Interviewer: The target is a DUF5629 domain-containing protein, with this sequence: MNFMTTIPTTLLAALEATTMLEIDGLHAWDFSLGEELNVECMDGRERKVWRFTTAQIDAATFDESLQSWVINDGNADHRIICCLDAFTPSDEDDSAQD

The starting minibinder is: SNPLKNFYVRVFRPILEEQKRKAKEHGLERRFASSVDSLEYLINRLEAVEDDEEEIERLRRLGIKNAKFLISVIEKAIAQ

A model of the two together, with the target as the first chain:
């Protein structure tokens, strides 16, 4: 049948599919998804780091009007945009392996 | 591993400077400031790291990923 190029229904699925993300309008030069989601950005010379638990990821909601995820870190809401097509599909894994 | 990190610092730094030049030339400095600052931070980290082979490899991979991203987004913005 048709292949599905759909928006992932959960933040976890979006994080697993994405190559790059933004948080609160900042480019995340590193993020890792293990026991927790760790996201690192530079805001000028200030290094900013966020950590989100699995429970916080599961509680995240998608804002359809702004096409972004809202996740709370225990203190504040943050907006995450997953850049699912930051690189063209034609280049994706031809020689992406190390 | 130390020779390899020096090689990558020498690769990434000209890329960073070229992208900064392009951004300035086209009035895009604010738009891509976070991405530029990120690559610069990674280069500085890679240059400063010593005998931590795992960290060197991690920073190398992040450097490649972020340099490719920066090139791509600036190229797209200039083409608009």
């Amino acid at each position: 049948m048709n292949f599905m190029t759909t928006i992932p229904t959960t933040l976890l699925a979006a994080l697993e599919a994405t190559t790059m993300l933004e948080i609160d309008g900042l480019h995340a030069w590193d993020f890792s998804l293990g026991e927790e989601l760790n996201v690192e950005c530079m805001d000028g010379r200030e290094r900013k780091v966020w950590r989100f638990t699995t429970a916080q990821i599961d509680a995240a909601t998608f804002d359809e009007s702004l096409q972004s995820w809202v996740i709370n870190d225990g203190n504040a809401d943050h907006r995450i945009i997953c850049c699912l097509d930051a690189f063209t599909p034609s280049d994706e894994d031809d020689s992406a392996q190390d | 591993s130390n020779p390899l990190k020096n090689f990558y610092v020498r690769v990434f730094r000209p890329i960073l400077e070229e992208q900064k030049r392009k951004a300035k030339e086209h009035g895009l400095e604010r738009r891509f400031a976070s991405s530029v600052d990120s690559l610069e931070y990674l280069i500085n980290r890679l240059e400063a790291v010593e005998d931590d082979e795992e960290e060197i490899e991690r920073l190398r991979r992040l450097g490649i990923k972020n340099a490719k991203f920066l090139i791509s987004v600036i190229e797209k913005a200039i083409a608009q």

Designer: However plausible they sound, the structures and binding effects here are all computed, not measured.

Interviewer: The first round swaps the binder's tyrosine 41 to leucine. What happens?

Designer: It is predicted to be harmful. Tyr41, on helix 2, lies against the target's Trp29, Met42 and Arg47, and with leucine the binder has no reliable placement. A smaller side chain probably cannot span that surface as the ring does.

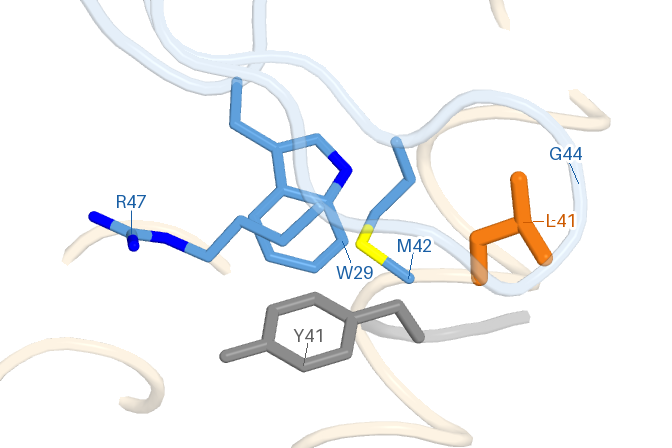
Tyrosine 41 to leucine, with the old side chain gray, the new one orange, and the target's Trp29, Met42, Gly44 and Arg47 blue. These views use one predicted model apiece and draw its polar contacts as dashes; the discussion ignores those that don't recur across predictions.

Interviewer: What about tyrosine 41 to phenylalanine, with leucine 42 to methionine?

Designer: The pair ranks lower. Phe41 keeps tyrosine's partners, and the binder's Met42 meets the target's Trp29 as leucine did. The binder's Leu59 also reaches Trp29, but its Arg45 now sits near the target's Arg47. That repulsion may contribute, though neither swap can be singled out.

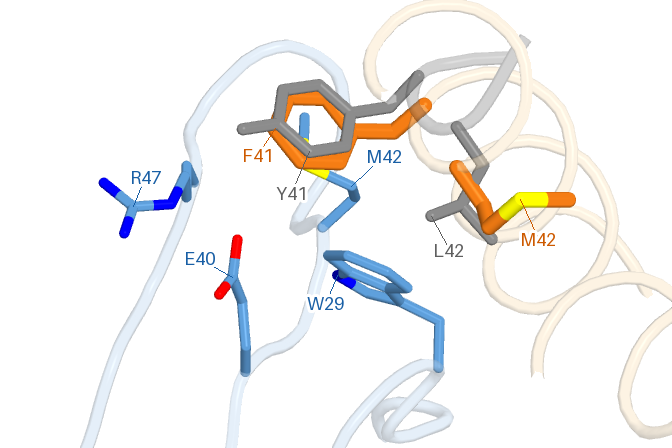
Tyrosine 41 to phenylalanine and leucine 42 to methionine, beside the target's Trp29, Glu40, Met42 and Arg47.

Interviewer: And leucine 42 to arginine?

Designer: That is predicted to be very damaging. Leu42 rests on the target's Trp29, whereas the arginine version finds no convincing fit. A long, charged side chain presumably suits this hydrophobic contact poorly.

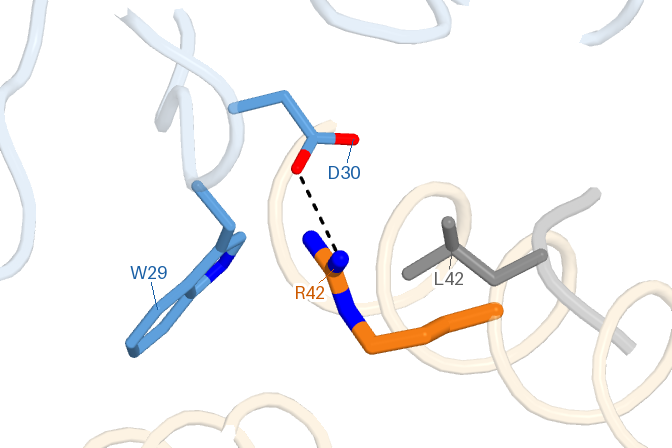
Leucine 42 to arginine, near the target's Trp29 and Asp30.

Interviewer: How does asparagine 66 to aspartate fare?

Designer: It is predicted to weaken binding sharply. From helix 3, Asn66 hydrogen-bonds to the target's His27 and the backbone of Trp29, while leaning on Trp29. With aspartate, the placement becomes uncertain. The shape is similar, so losing the amide's hydrogen-bond donor and adding a charge are the likely problems.

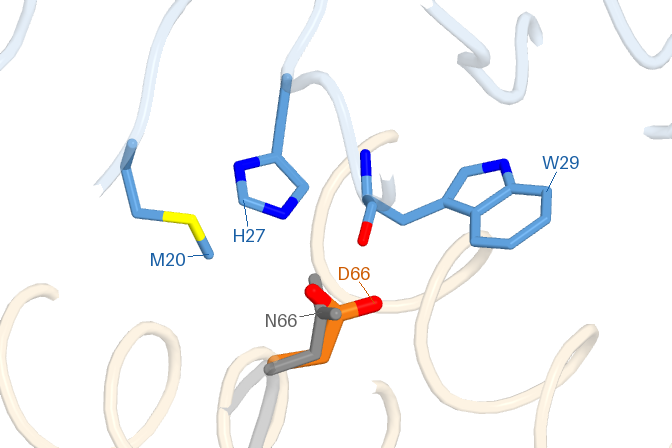
Asparagine 66 to aspartate, overlaid on the earlier pose with the target's Met20, His27 and Trp29.

Interviewer: What does lysine 65 to glutamate do?

Designer: It ranks far lower. Lys65 hydrogen-bonds to the backbone of the target's Thr19 and lies along Met20; with glutamate, no dependable complex emerges. Glutamate cannot donate that bond, and its charge may be unwelcome on this acidic target.

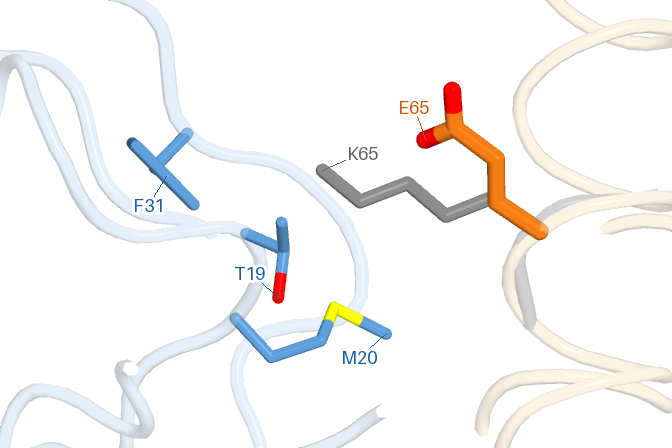
Lysine 65 to glutamate, overlaid on the earlier pose with the target's Thr19, Met20 and Phe31.

Interviewer: Next comes serine 35 to alanine, with lysine 68 to arginine.

Designer: Together they are predicted to be advantageous, and they become the baseline. Ala35 touches the target's His27 as serine did, and Arg68, like lysine, only grazes Phe87. Such similar contacts don't explain the gain or show which swap provides it.

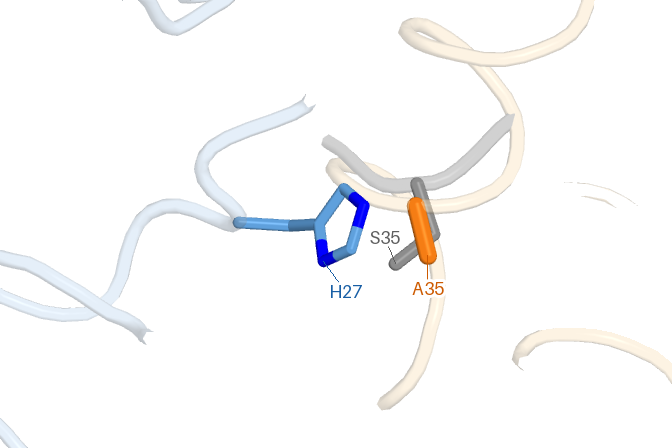
Serine 35 to alanine, beside the target's His27.

Interviewer: What about asparagine 66 to tyrosine?

Designer: That is predicted to be very harmful. Asn66 nestles against the target's Met20 and Trp29, hydrogen-bonded to His27 and Trp29's backbone, and tyrosine leaves the binder without a clear position. As with aspartate, the site seems to need that compact, neutral amide.

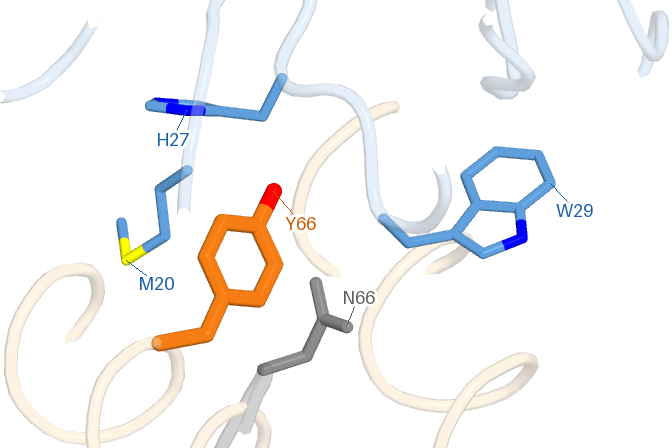
Asparagine 66 to tyrosine, among the target's Met20, His27 and Trp29.

Interviewer: And leucine 42 to phenylalanine?

Designer: It ranks far below the baseline. Leucine's contact with the target's Trp29 gives way to an unreliable arrangement. Phenylalanine is hydrophobic too, so together with the arginine result this suggests that size and shape matter here.

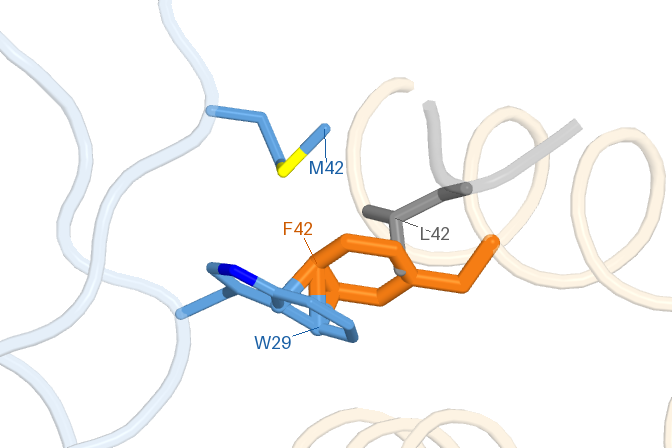
Leucine 42 to phenylalanine, near the target's Trp29 and Met42.

Interviewer: How about valine 73 to glutamine?

Designer: The swap is predicted to be helpful and joins the baseline. Val73, on helix 3, has no consistent contact with the target, while glutamine just reaches Ala86. A longer, polar side chain may suit this exposed edge, though so light a touch explains little.

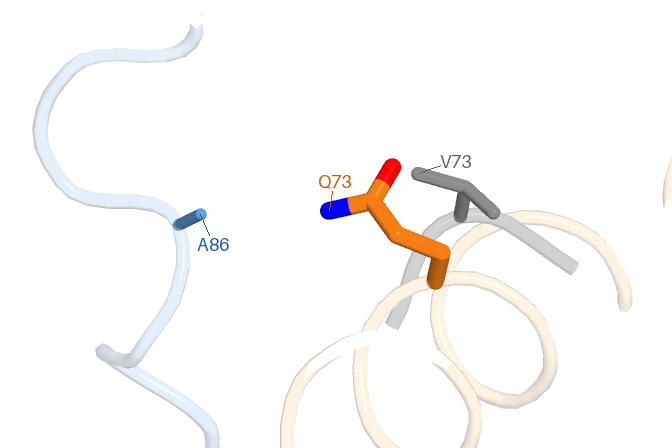
Valine 73 to glutamine, near the target's Ala86.

Interviewer: What happens with serine 38 to glycine?

Designer: It is predicted to strengthen binding, so it is carried forward. Ser38 presses on the target's Trp29, whereas glycine only skims Trp29 and Met42, and the binder's Phe69 gains contact with the target's Cys83. Glycine usually costs helix stability, but removing the side chain may let the surfaces settle together better.

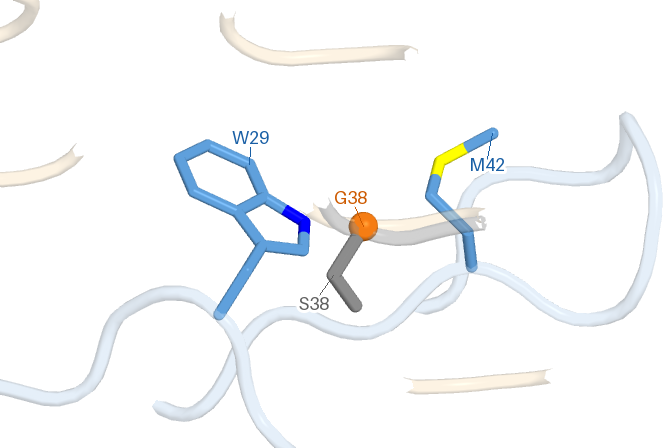
Serine 38 to glycine, with the old binder overlaid on the new pose beside the target's Trp29 and Met42.

Interviewer: And serine 34 to lysine?

Designer: The prediction is that it is severely damaging. Ser34 tucks against the target's Leu26 and hydrogen-bonds to the backbone of His27. With lysine, the binding geometry is unresolved, perhaps because there is little room beside that loop.

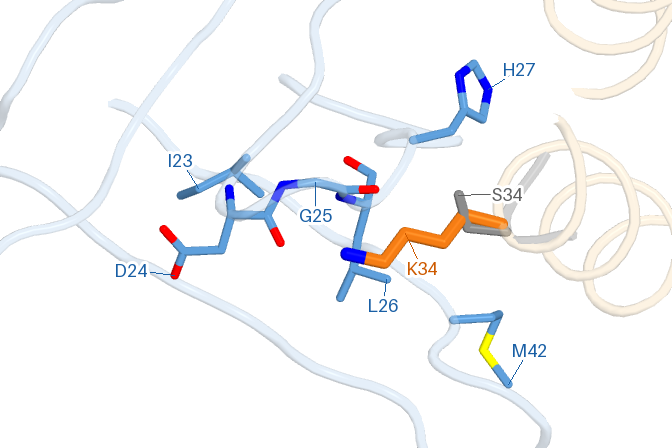
Serine 34 to lysine, overlaid on the earlier pose with target residues including Gly25, Leu26, His27 and Met42.

Interviewer: What about leucine 62 to tyrosine?

Designer: This one ranks lower. Both side chains sit against the target's Trp29 and Asp30, and with tyrosine the binder's Leu59 also touches Trp29. The contacts don't account for the drop, though the larger ring may fit less comfortably.

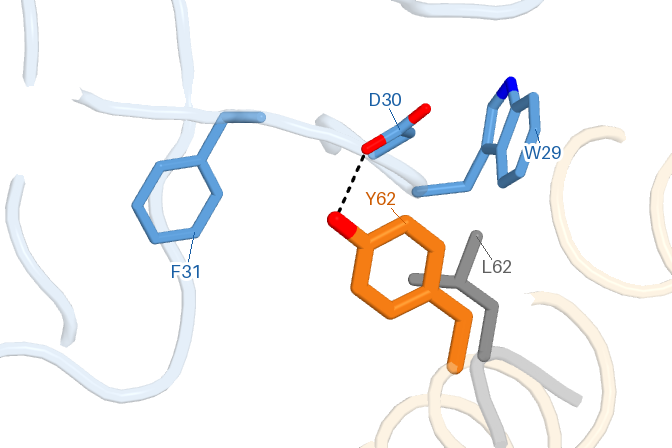
Leucine 62 to tyrosine, beside the target's Trp29, Asp30 and Phe31.

Interviewer: How does alanine 35 to valine do?

Designer: It ranks higher and enters the baseline. The partner is still the target's His27, but valine's branched side chain plausibly covers more of that ring.

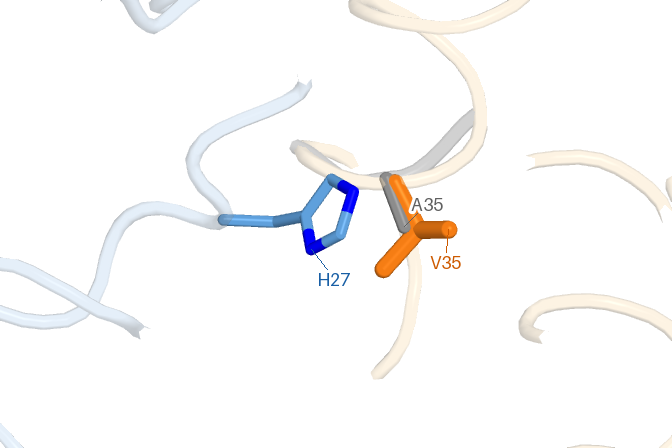
Alanine 35 to valine, beside the target's His27.

Interviewer: And arginine 68 to tyrosine?

Designer: It is predicted to be tolerated, with essentially no change, so arginine stays. In this baseline, Arg68 rests on the target's Phe87 and forms salt bridges with Asp91 and Glu92. Tyrosine keeps only the Phe87 contact. Either ring packing compensates, or those salt bridges add little.

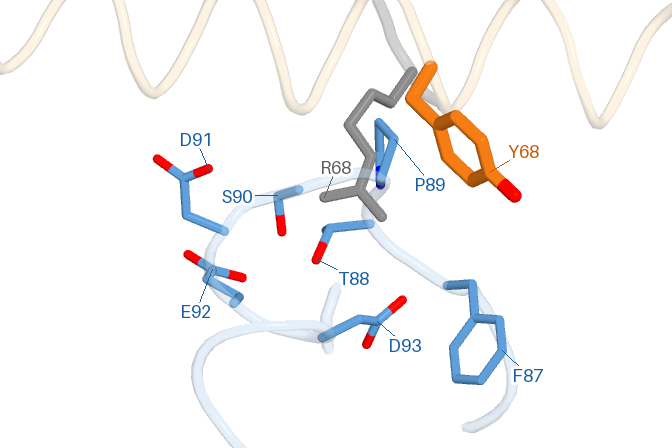
Arginine 68 to tyrosine, near target residues including Phe87, Asp91 and Glu92.

Interviewer: What about serine 34 to tyrosine, with arginine 68 to lysine?

Designer: The combination is predicted to weaken binding greatly. Ser34 meets the target's Leu26 and His27, and Arg68 meets Phe87, Asp91 and Glu92, but the variant has no trustworthy placement. Crowding at 34 is my suspicion, since the starting design accommodates Lys68, but this round cannot separate them.

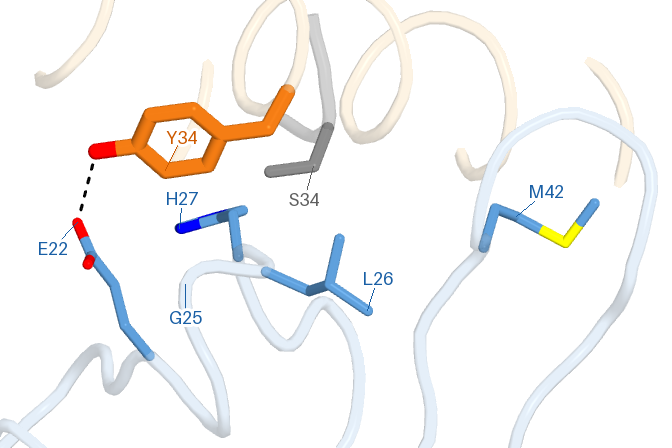
Serine 34 to tyrosine, near target residues including Gly25, Leu26 and His27.

Interviewer: And aspartate 37 to leucine, with phenylalanine 69 to valine?

Designer: They rank far lower, and the binder shifts on the target. Leu37 still touches the target's Gly44 and adds Met42, but lacks aspartate's hydrogen bond to the Gly44 backbone. Phe69 covers the target's Met20, His27, Ala86 and Phe87, while valine reaches only Met20. Either loss could matter.

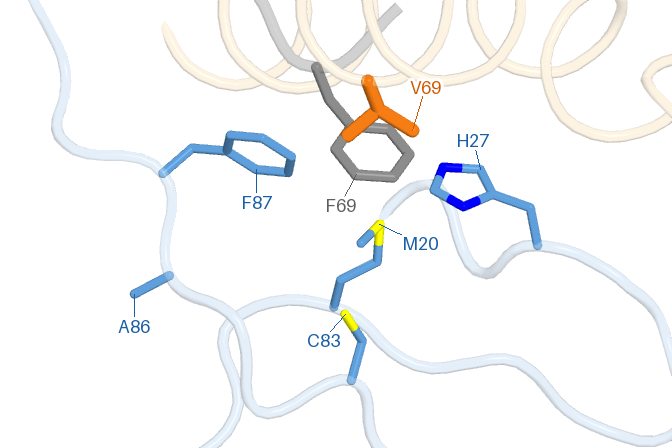
Phenylalanine 69 to valine, among the target's Met20, His27, Cys83, Ala86 and Phe87.

Interviewer: What about serine 34 to histidine, with isoleucine 64 to lysine?

Designer: That pairing is predicted to be very harmful. Yet His34 preserves serine's packing on the target's Leu26 and His27 and its backbone hydrogen bond, and neither residue at 64 steadily touches the target. The contacts offer no explanation; strain at 34 or a less stable helix bundle are both possible.

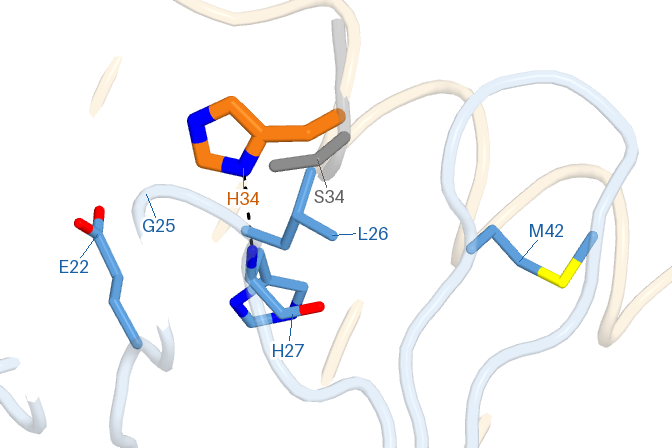
Serine 34 to histidine, near target residues including Gly25, Leu26 and His27.

Interviewer: Which design comes out best?

Designer: The baseline carrying Val35, Gly38, Arg68 and Gln73. It ranks far above the start, with a confidently predicted interface. Its sequence is: SNPLKNFYVRVFRPILEEQKRKAKEHGLERRFASVVDGLEYLINRLEAVEDDEEEIERLRRLGIKNARFLISQIEKAIAQ

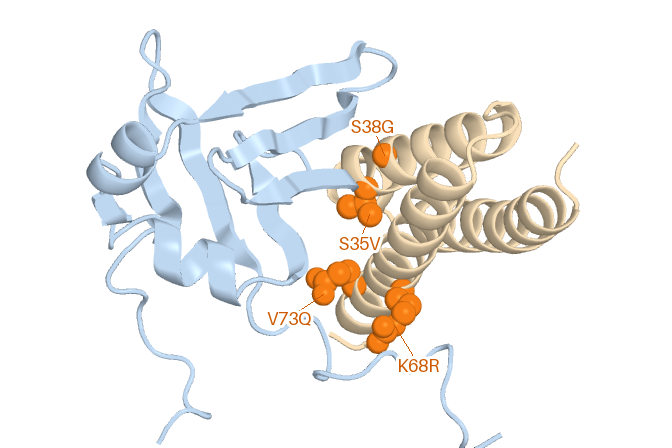
The final complex, with the target pale blue, the binder pale orange, and side chains that differ from the start as orange spheres.

Interviewer: So what does this target want from a binder?

Designer: The predictions favor helices 2 and 3 fitting closely around the target's His27 and Trp29. On the binder, that means Tyr41, Leu42 and Leu62 against Trp29, with valine at 35 on His27 and glycine at 38. Hydrogen bonds to the target's backbone come from a small serine at 34, a positive lysine at 65 and a neutral amide at 66.

Asp37 and the aromatic Phe69 look worth keeping, although they are only changed together, and Arg58's salt bridge to the target's Asp30 is untested. At the edge, 68 accepts arginine or tyrosine, and 73 prefers glutamine to valine.

The predictions argue against negative charge at 65 or 66, leucine at 41, arginine at 42, and extra bulk at 34, 42, 62 or 66.